# Shaping a helical minibinder against a bacterial ATP-binding protein

A lone histidine supplied the only aromatic ring at the binding site of the target, an ATP-binding protein from a Gammaproteobacteria bacterium. The rest of the site mixed aliphatic, polar and charged residues.

Target sequence: MPETQAESLARRTFSSDTLELKAIRDWLRDILQQQPDCSEDCVNDAILAVNEACMNIIQHAYYGQANGEIIIELFREKNFITFLLTDFASPVDIDLCQPRDLDDVRPGGLGIHIIQSVMDSMRFLEPPANVGNLLELKLDIHKQGAQR

The binder had 93 residues and faced the target with its first and third helices.

Starting sequence: SKEEEEEKLLKEFKKFIKELLRKLFKILDNNDDEEEIFEKFEEEFKKLFEEFKKERSKDDDDDGDDDDEDNQEFEELFQELYKYLYKKLKYLI

Predicted structure:
């Protein structure tokens, strides 16, 4: 669960099918565009990161199979929007999901660098029972253009 | 100092990725034609990569002494990034 005072914005389940990625992006845009102080750049950053995270789940947790589920939940607390992505695949090796230097930018690690380039936080949380992986992404929507 | 150089390079690489991906989503939002999207992506990638190389050359203390090795690693890194994003582009459309 997000912190106390966090407001639940939305929750939706998608199949692990790349054909659903556009629906995920459209759904995120609809929700995020209604958020106060969430600029178009913030909306695009969030959509990019979540799309890439979903792609990673489909390809690396579900091995491209479209018979799994991805649950996406959005919360807001003050300036932060939190995205929780839940899958029901086998747990991934968290050490292999954290790039450490430029040698980790080979094709298998580029997705993580992309997410980290636009999000303020990326953490794999301890999943509840009967859940495979739980990924938390956080975006501070008040960050200035210095992040560019 | 080697660790400081690698941290600076990684920060610059992430900045490039972020800037490129912002342009990519604008391309996706403004275009429905798959071939036009791929053409514009390639054009923007090349423009940003050339700008990145120019800025890095200006900031180097060693005016080209080790540039051949660094430039080769940069070219390979950005080729892999291009291939990665090109393959992913179909899933973004």

All structures and binding effects described here were computed rather than measured. Each variant was made from, and compared with, the best design up to that point, called the working design.

## Ile17Trp + Lys18Arg + Phe25Lys

For binding to the target, Ile17Trp + Lys18Arg + Phe25Lys was predicted to be detrimental. Along the binder's first helix, Ile17 had rested on target Ile114, Lys18 on target Ser117 and Val118, and Phe25 on target Leu48. The variant could not be placed reliably and was dropped. Crowding by tryptophan, or a charge beside the target's leucine, may have been responsible.

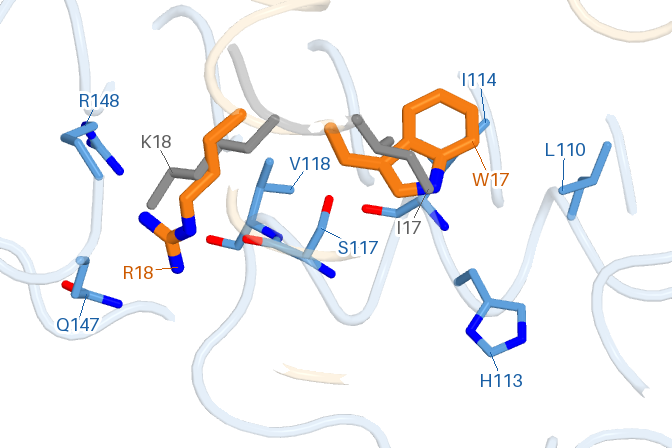
Lys18Arg and Ile17Trp overlaid on the earlier pose, with old side chains gray, new ones orange, and target residues, including Ile114, Ser117 and Val118, blue. Here and below, any dashes link polar atoms that lie close in one sampled model; the text counts only contacts that most of the models share.

## Leu10Lys + Arg22His + Leu77Met

Leu10Lys + Arg22His + Leu77Met appeared to have little effect on predicted binding. In a shifted pose, binder Lys10 formed a salt bridge with target Asp103, while Met77 drew away from target Val105. Binder His22 replaced arginine's salt bridges to target Asp41 and Asp45 with a hydrogen bond to the latter. Gains and losses may have cancelled, and the starting design was retained.

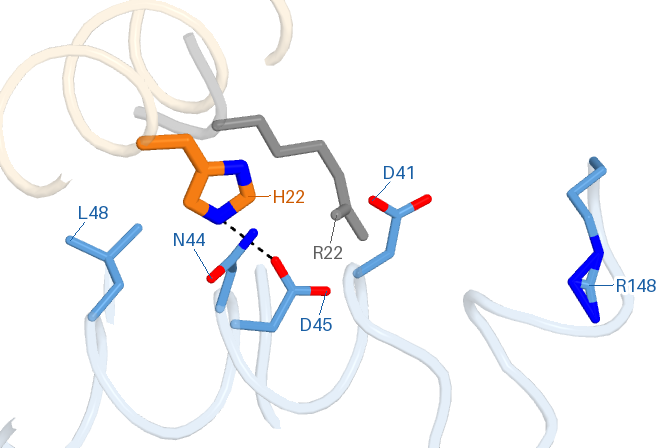
Arg22His beside target Asp41, Asn44, Asp45 and Leu48.

## Tyr84Arg + Lys88Arg + Tyr91Phe

The Tyr84Arg + Lys88Arg + Tyr91Phe change was roughly neutral for computed binding. Binder Arg84 lacked tyrosine's hydrogen bond to target Glu52 and its packing against target Leu110 and Ile114. Binder Arg88 paired with that glutamate, perhaps compensating, and Phe91 kept a ring against target Thr18 and Met55. The variant was not adopted.

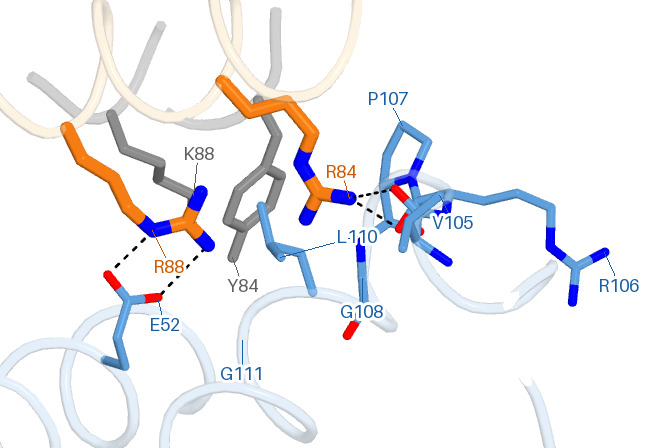
Tyr84Arg and Lys88Arg near target Glu52, Val105 and Pro107.

## Lys14His + Phe74Val

With Lys14His + Phe74Val, the binder's predicted affinity rose sharply. Binder Lys14 had leaned on target His113 and hydrogen-bonded to target Gln116. Its replacement hydrogen-bonded directly to His113 and lay against both that ring and target Ser117. Binder Phe13 and Ile17 also gained contact with His113, suggesting that the compact imidazole let the helix sit more snugly.

Binder position 74 made no lasting target contact with either side chain, but an indirect contribution could not be excluded. Both mutations entered the working design.

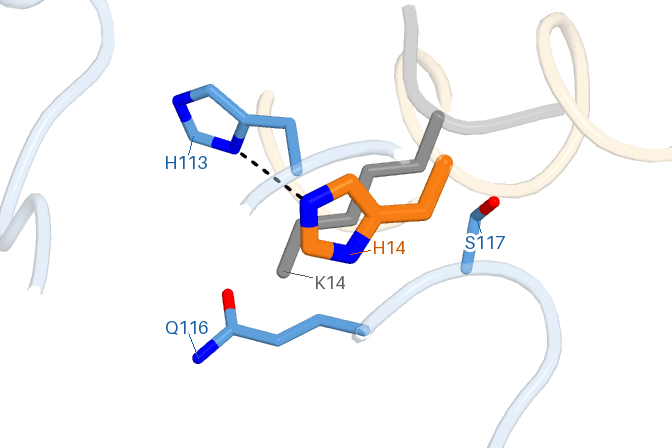
Lys14His with target His113, Gln116 and Ser117.

## His14Ala + Tyr84Val + Lys88Tyr

For predicted binding, His14Ala + Tyr84Val + Lys88Tyr was severely detrimental. It removed the binder histidine bonded to target His113, the tyrosine spanning target Pro107, Leu110 and Ile114, and the lysine paired with target Glu52. No dependable pose emerged, possibly because both helices lost support at once. The variant was discarded.

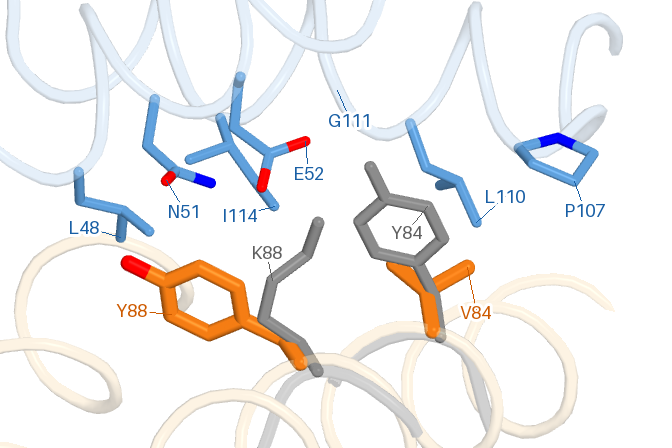
Tyr84Val and Lys88Tyr overlaid on the earlier pose, near target Glu52, Pro107, Leu110 and Ile114.

## Lys18Thr + Leu21Tyr + Tyr84Glu

Lys18Thr + Leu21Tyr + Tyr84Glu appeared to leave modelled binding about where it was. The pose moved, binder position 18 lost its hydrogen bond to target Gln144, and Glu84 retained only target Pro107 among tyrosine's partners. The larger binder Tyr21 reached beyond target Leu48 to Glu52 and Ile114, perhaps covering the surface that Tyr84 had vacated. The working design stood.

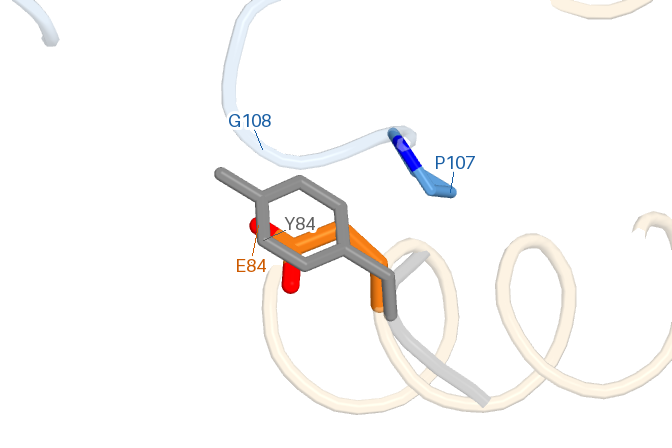
Tyr84Glu beside target Pro107 and Gly108, with the old binder overlaid on the new pose.

## Arg22His + Phe25Met + Lys88Arg

The Arg22His + Phe25Met + Lys88Arg change helped predicted binding. Binder Arg88 preserved lysine's salt bridge to target Glu52, met target Met55 and added hydrogen bonds to target Asn56 and Gln59, as a broad guanidinium group can. Binder Met25 took over phenylalanine's contacts with target Asn44 and Leu48, while His22 exchanged salt bridges for a hydrogen bond to target Asp45.

The arginine network was a plausible cause, although it was not tested alone and Lys88Arg had already appeared in a neutral combination. All three mutations were carried forward.

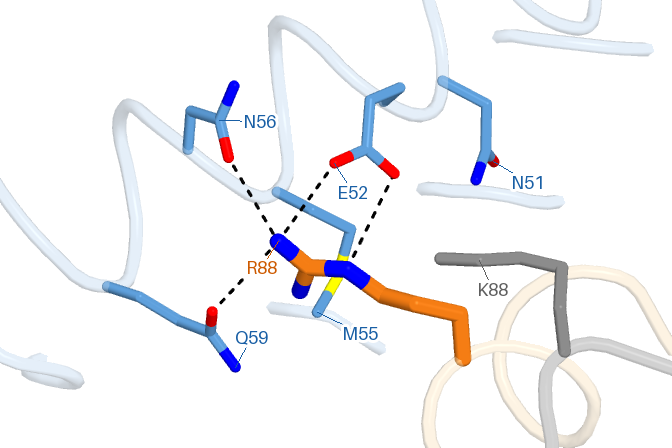
Lys88Arg among target Glu52, Met55, Asn56 and Gln59.

## Leu10Met + Met25Leu + Ile93His

When the binder carried Leu10Met + Met25Leu + Ile93His, its computed affinity held steady. Binder position 10 moved from target Leu102 to His113, and the backbone of binder His93 hydrogen-bonded to target Arg25. Binder Leu25 met target Asn44 and Leu48 as methionine had, suggesting that several nonpolar shapes fitted there. None of the mutations was kept.

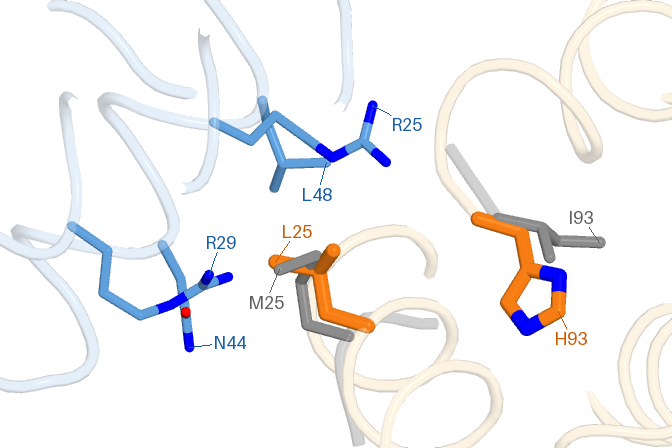
Met25Leu and Ile93His with target Arg25, Arg29, Asn44 and Leu48.

## Asp29Gln + Tyr86Glu

For binding to the target, Asp29Gln + Tyr86Glu was predicted to be neutral. Binder Gln29 removed a negative charge near target Glu40 but only grazed the surface, and position 86 had no persistent target contact in either form. The repulsion may have cost little to begin with. The working design was unchanged.

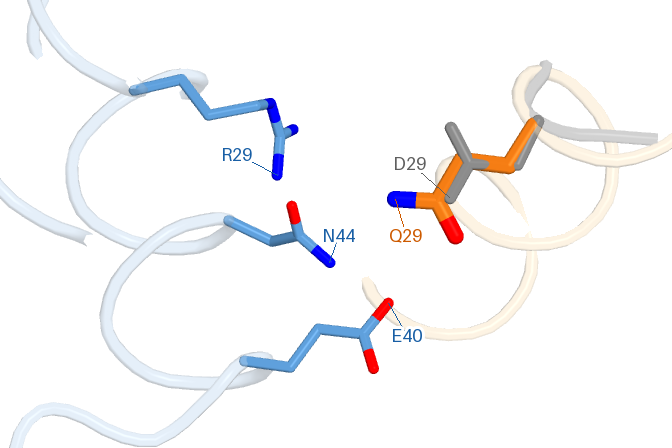
Asp29Gln near target Arg29, Glu40 and Asn44.

## Glu36Ile + Glu80Ala + Tyr84His

Glu36Ile + Glu80Ala + Tyr84His appeared to have no appreciable effect on computed binding. Binder His84 covered less surface than tyrosine but still hydrogen-bonded to target Glu52 and touched target Leu110. Binder Leu81 now met target Ile114, possibly making up the difference. Ala80 stayed against target Val105, and binder position 36 lay outside the interface. The variant was set aside.

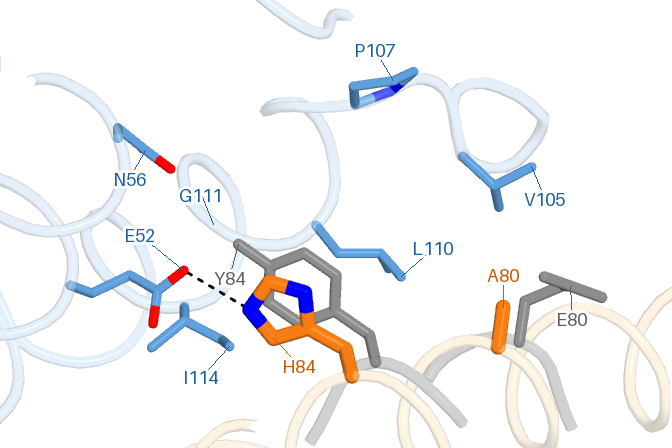
Tyr84His and Glu80Ala with target Glu52, Val105, Leu110 and Ile114.

## Phe13Thr + Tyr91Ile

The Phe13Thr + Tyr91Ile change badly hurt predicted binding. Binder Phe13 had nestled among target Leu102, Leu110 and His113, while Tyr91 had covered target Thr18, Leu21 and Met55. In the altered pose, threonine met target Val105 instead, and isoleucine made only glancing contact. These smaller, β-branched side chains probably could not fill the space left by the rings, though their separate effects were unknown. Both were rejected.

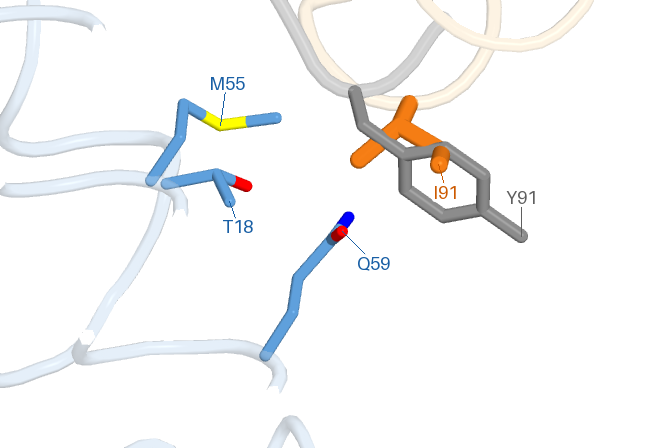
Tyr91Ile near target Thr18, Met55 and Gln59, with the old binder overlaid on the new pose.

## Lys18Asn + Leu85Phe

With Lys18Asn + Leu85Phe, the binder's expected affinity fell steeply. Binder Asn18 lost lysine's salt bridge to target Asp45 and its packing against target Val118, while Phe85 met target Leu110 instead of Ile114. The binder moved, and its Phe13 and Ile17 left target His113. Because threonine at position 18 had been tolerated in an earlier background, losing lysine may not have been the whole explanation. Neither mutation was retained.

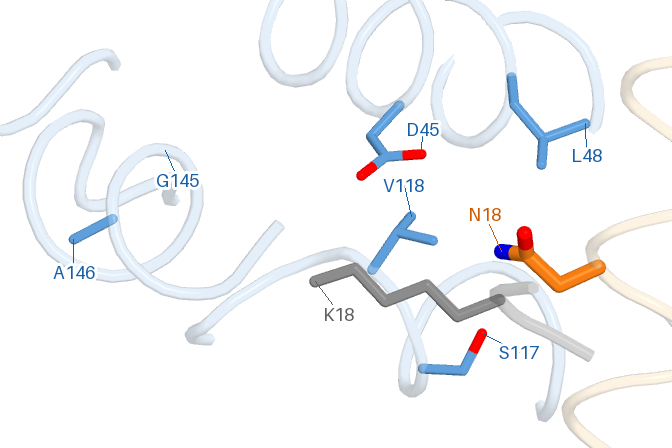
Lys18Asn beside target Asp45, Leu48, Ser117 and Val118.

## Leu9Ala + Leu81Met

For modelled binding, Leu9Ala + Leu81Met was detrimental. Binder Ala9 scarcely reached target Leu102, against which leucine had packed, whereas Met81 gained contact with target Leu110 and Ile114. The lost hydrophobic contact may have outweighed that gain, or the flexible methionine may have carried its own cost. The working design kept both leucines.

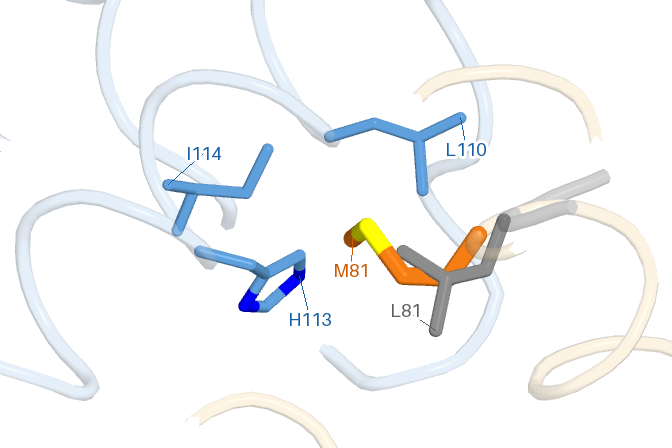
Leu81Met with target Leu110, His113 and Ile114.

## Lys40Leu + Asp63Ala + Tyr84His

Lys40Leu + Asp63Ala + Tyr84His appeared to make little difference to predicted binding. Binder positions 40, in the second helix, and 63, in a loop, did not engage the target. Binder His84 lost target Pro107 but preserved the hydrogen bond to target Glu52 and packing against Leu110 and Ile114, which perhaps sufficed. The variant was not carried forward.

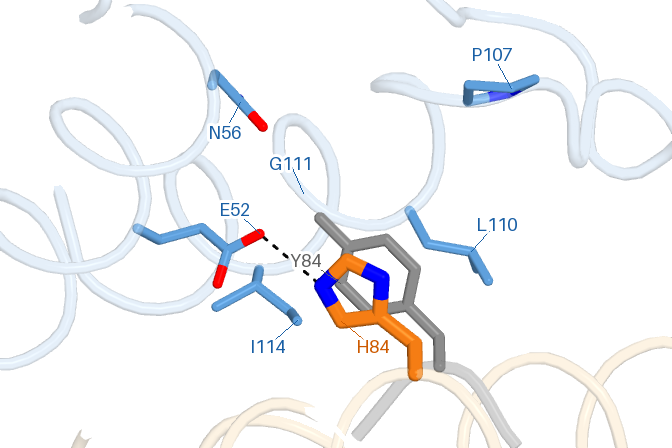
Tyr84His among target Glu52, Pro107, Leu110 and Ile114.

## Glu51Asp + Phe52Tyr + Tyr84His

The Glu51Asp + Phe52Tyr + Tyr84His change was essentially neutral for computed binding. Binder positions 51 and 52, in the second helix, had no sustained target contact before or after. Binder His84 again bonded to target Glu52 and lay against target Leu110 and Ile114, consistent with a smaller polar ring substituting for tyrosine. The working design remained in place.

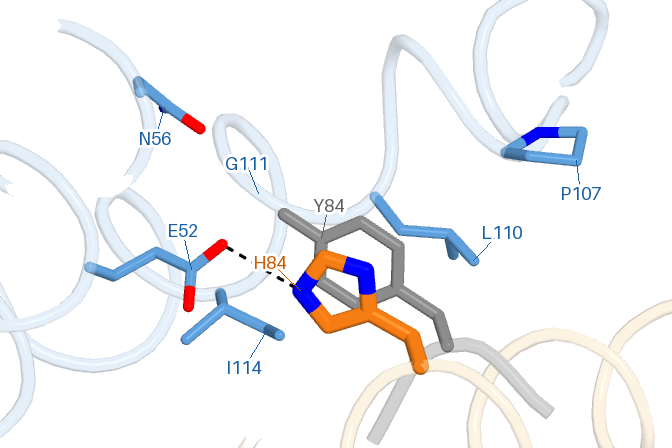
Tyr84His near target Glu52, Asn56, Leu110 and Ile114.

## Lys11Trp + Leu92Glu

When the binder carried Lys11Trp + Leu92Glu, its predicted affinity fell greatly. Binder Leu92 had rested against target Leu48 and Asn51, its backbone hydrogen-bonded to target Arg25. Glutamate lay against target Leu21 and Met55 instead, and the displaced binder lost the contacts of Leu9 and Phe13 with target Leu102. Since binder position 11 never held a steady contact, a charge on hydrophobic surface was the likelier cause. The variant was dropped.

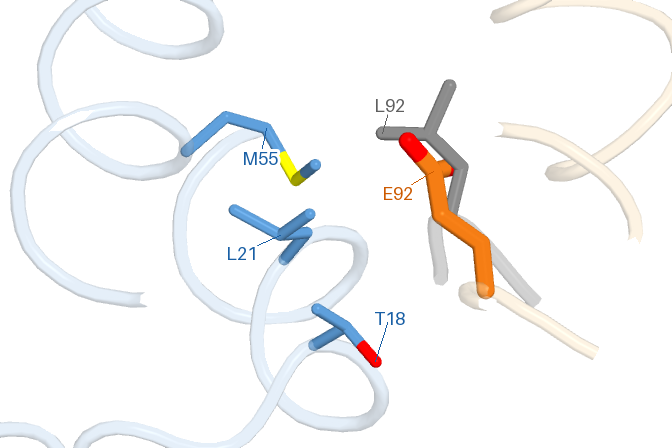
Leu92Glu near target Thr18, Leu21 and Met55, with the old binder overlaid on the new pose.

## The resulting design

The best design carried Lys14His + Arg22His + Phe25Met + Phe74Val + Lys88Arg. Its predicted binding was far better than that of the starting design, and its interface was modelled with confidence.

Final sequence: SKEEEEEKLLKEFHKFIKELLHKLMKILDNNDDEEEIFEKFEEEFKKLFEEFKKERSKDDDDDGDDDDEDNQEVEELFQELYKYLYKRLKYLI

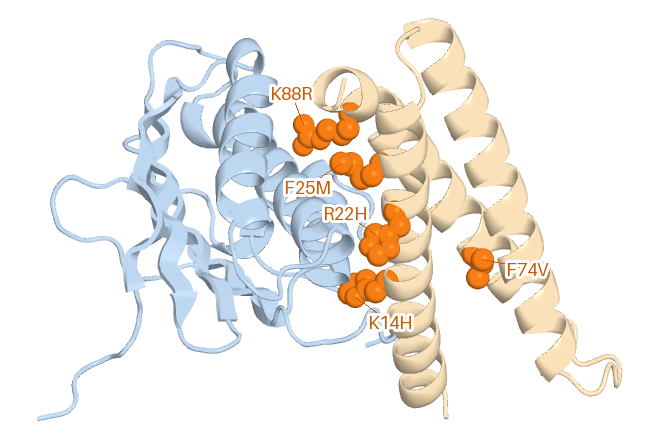
The final complex, with the target pale blue, the binder pale orange and side chains that differ from the start shown as orange spheres.

## What the target wanted from a binder

On the binder's first helix, the predictions favored substantial nonpolar side chains at Leu9, Phe13 and Ile17, covering target Leu102, Leu110 and Ile114, with His14 bonded to target His113. Binder Lys18 and His22 offered charged or polar partners to target Asp45, and methionine or leucine at position 25 suited target Leu48.

On the third helix, they favored a hydrogen-bonding ring, tyrosine or histidine, at position 84, and Arg88 facing target Glu52, Asn56 and Gln59. An aromatic residue at binder position 91 and leucine at 92 completed the packing.

Although mutations were only tested in groups, the predictions argued against shrinking binder positions 9, 13 and 91, enlarging 17 and 85, placing charge at 25 or 92, or stripping the polar contacts from 14, 84 and 88 together.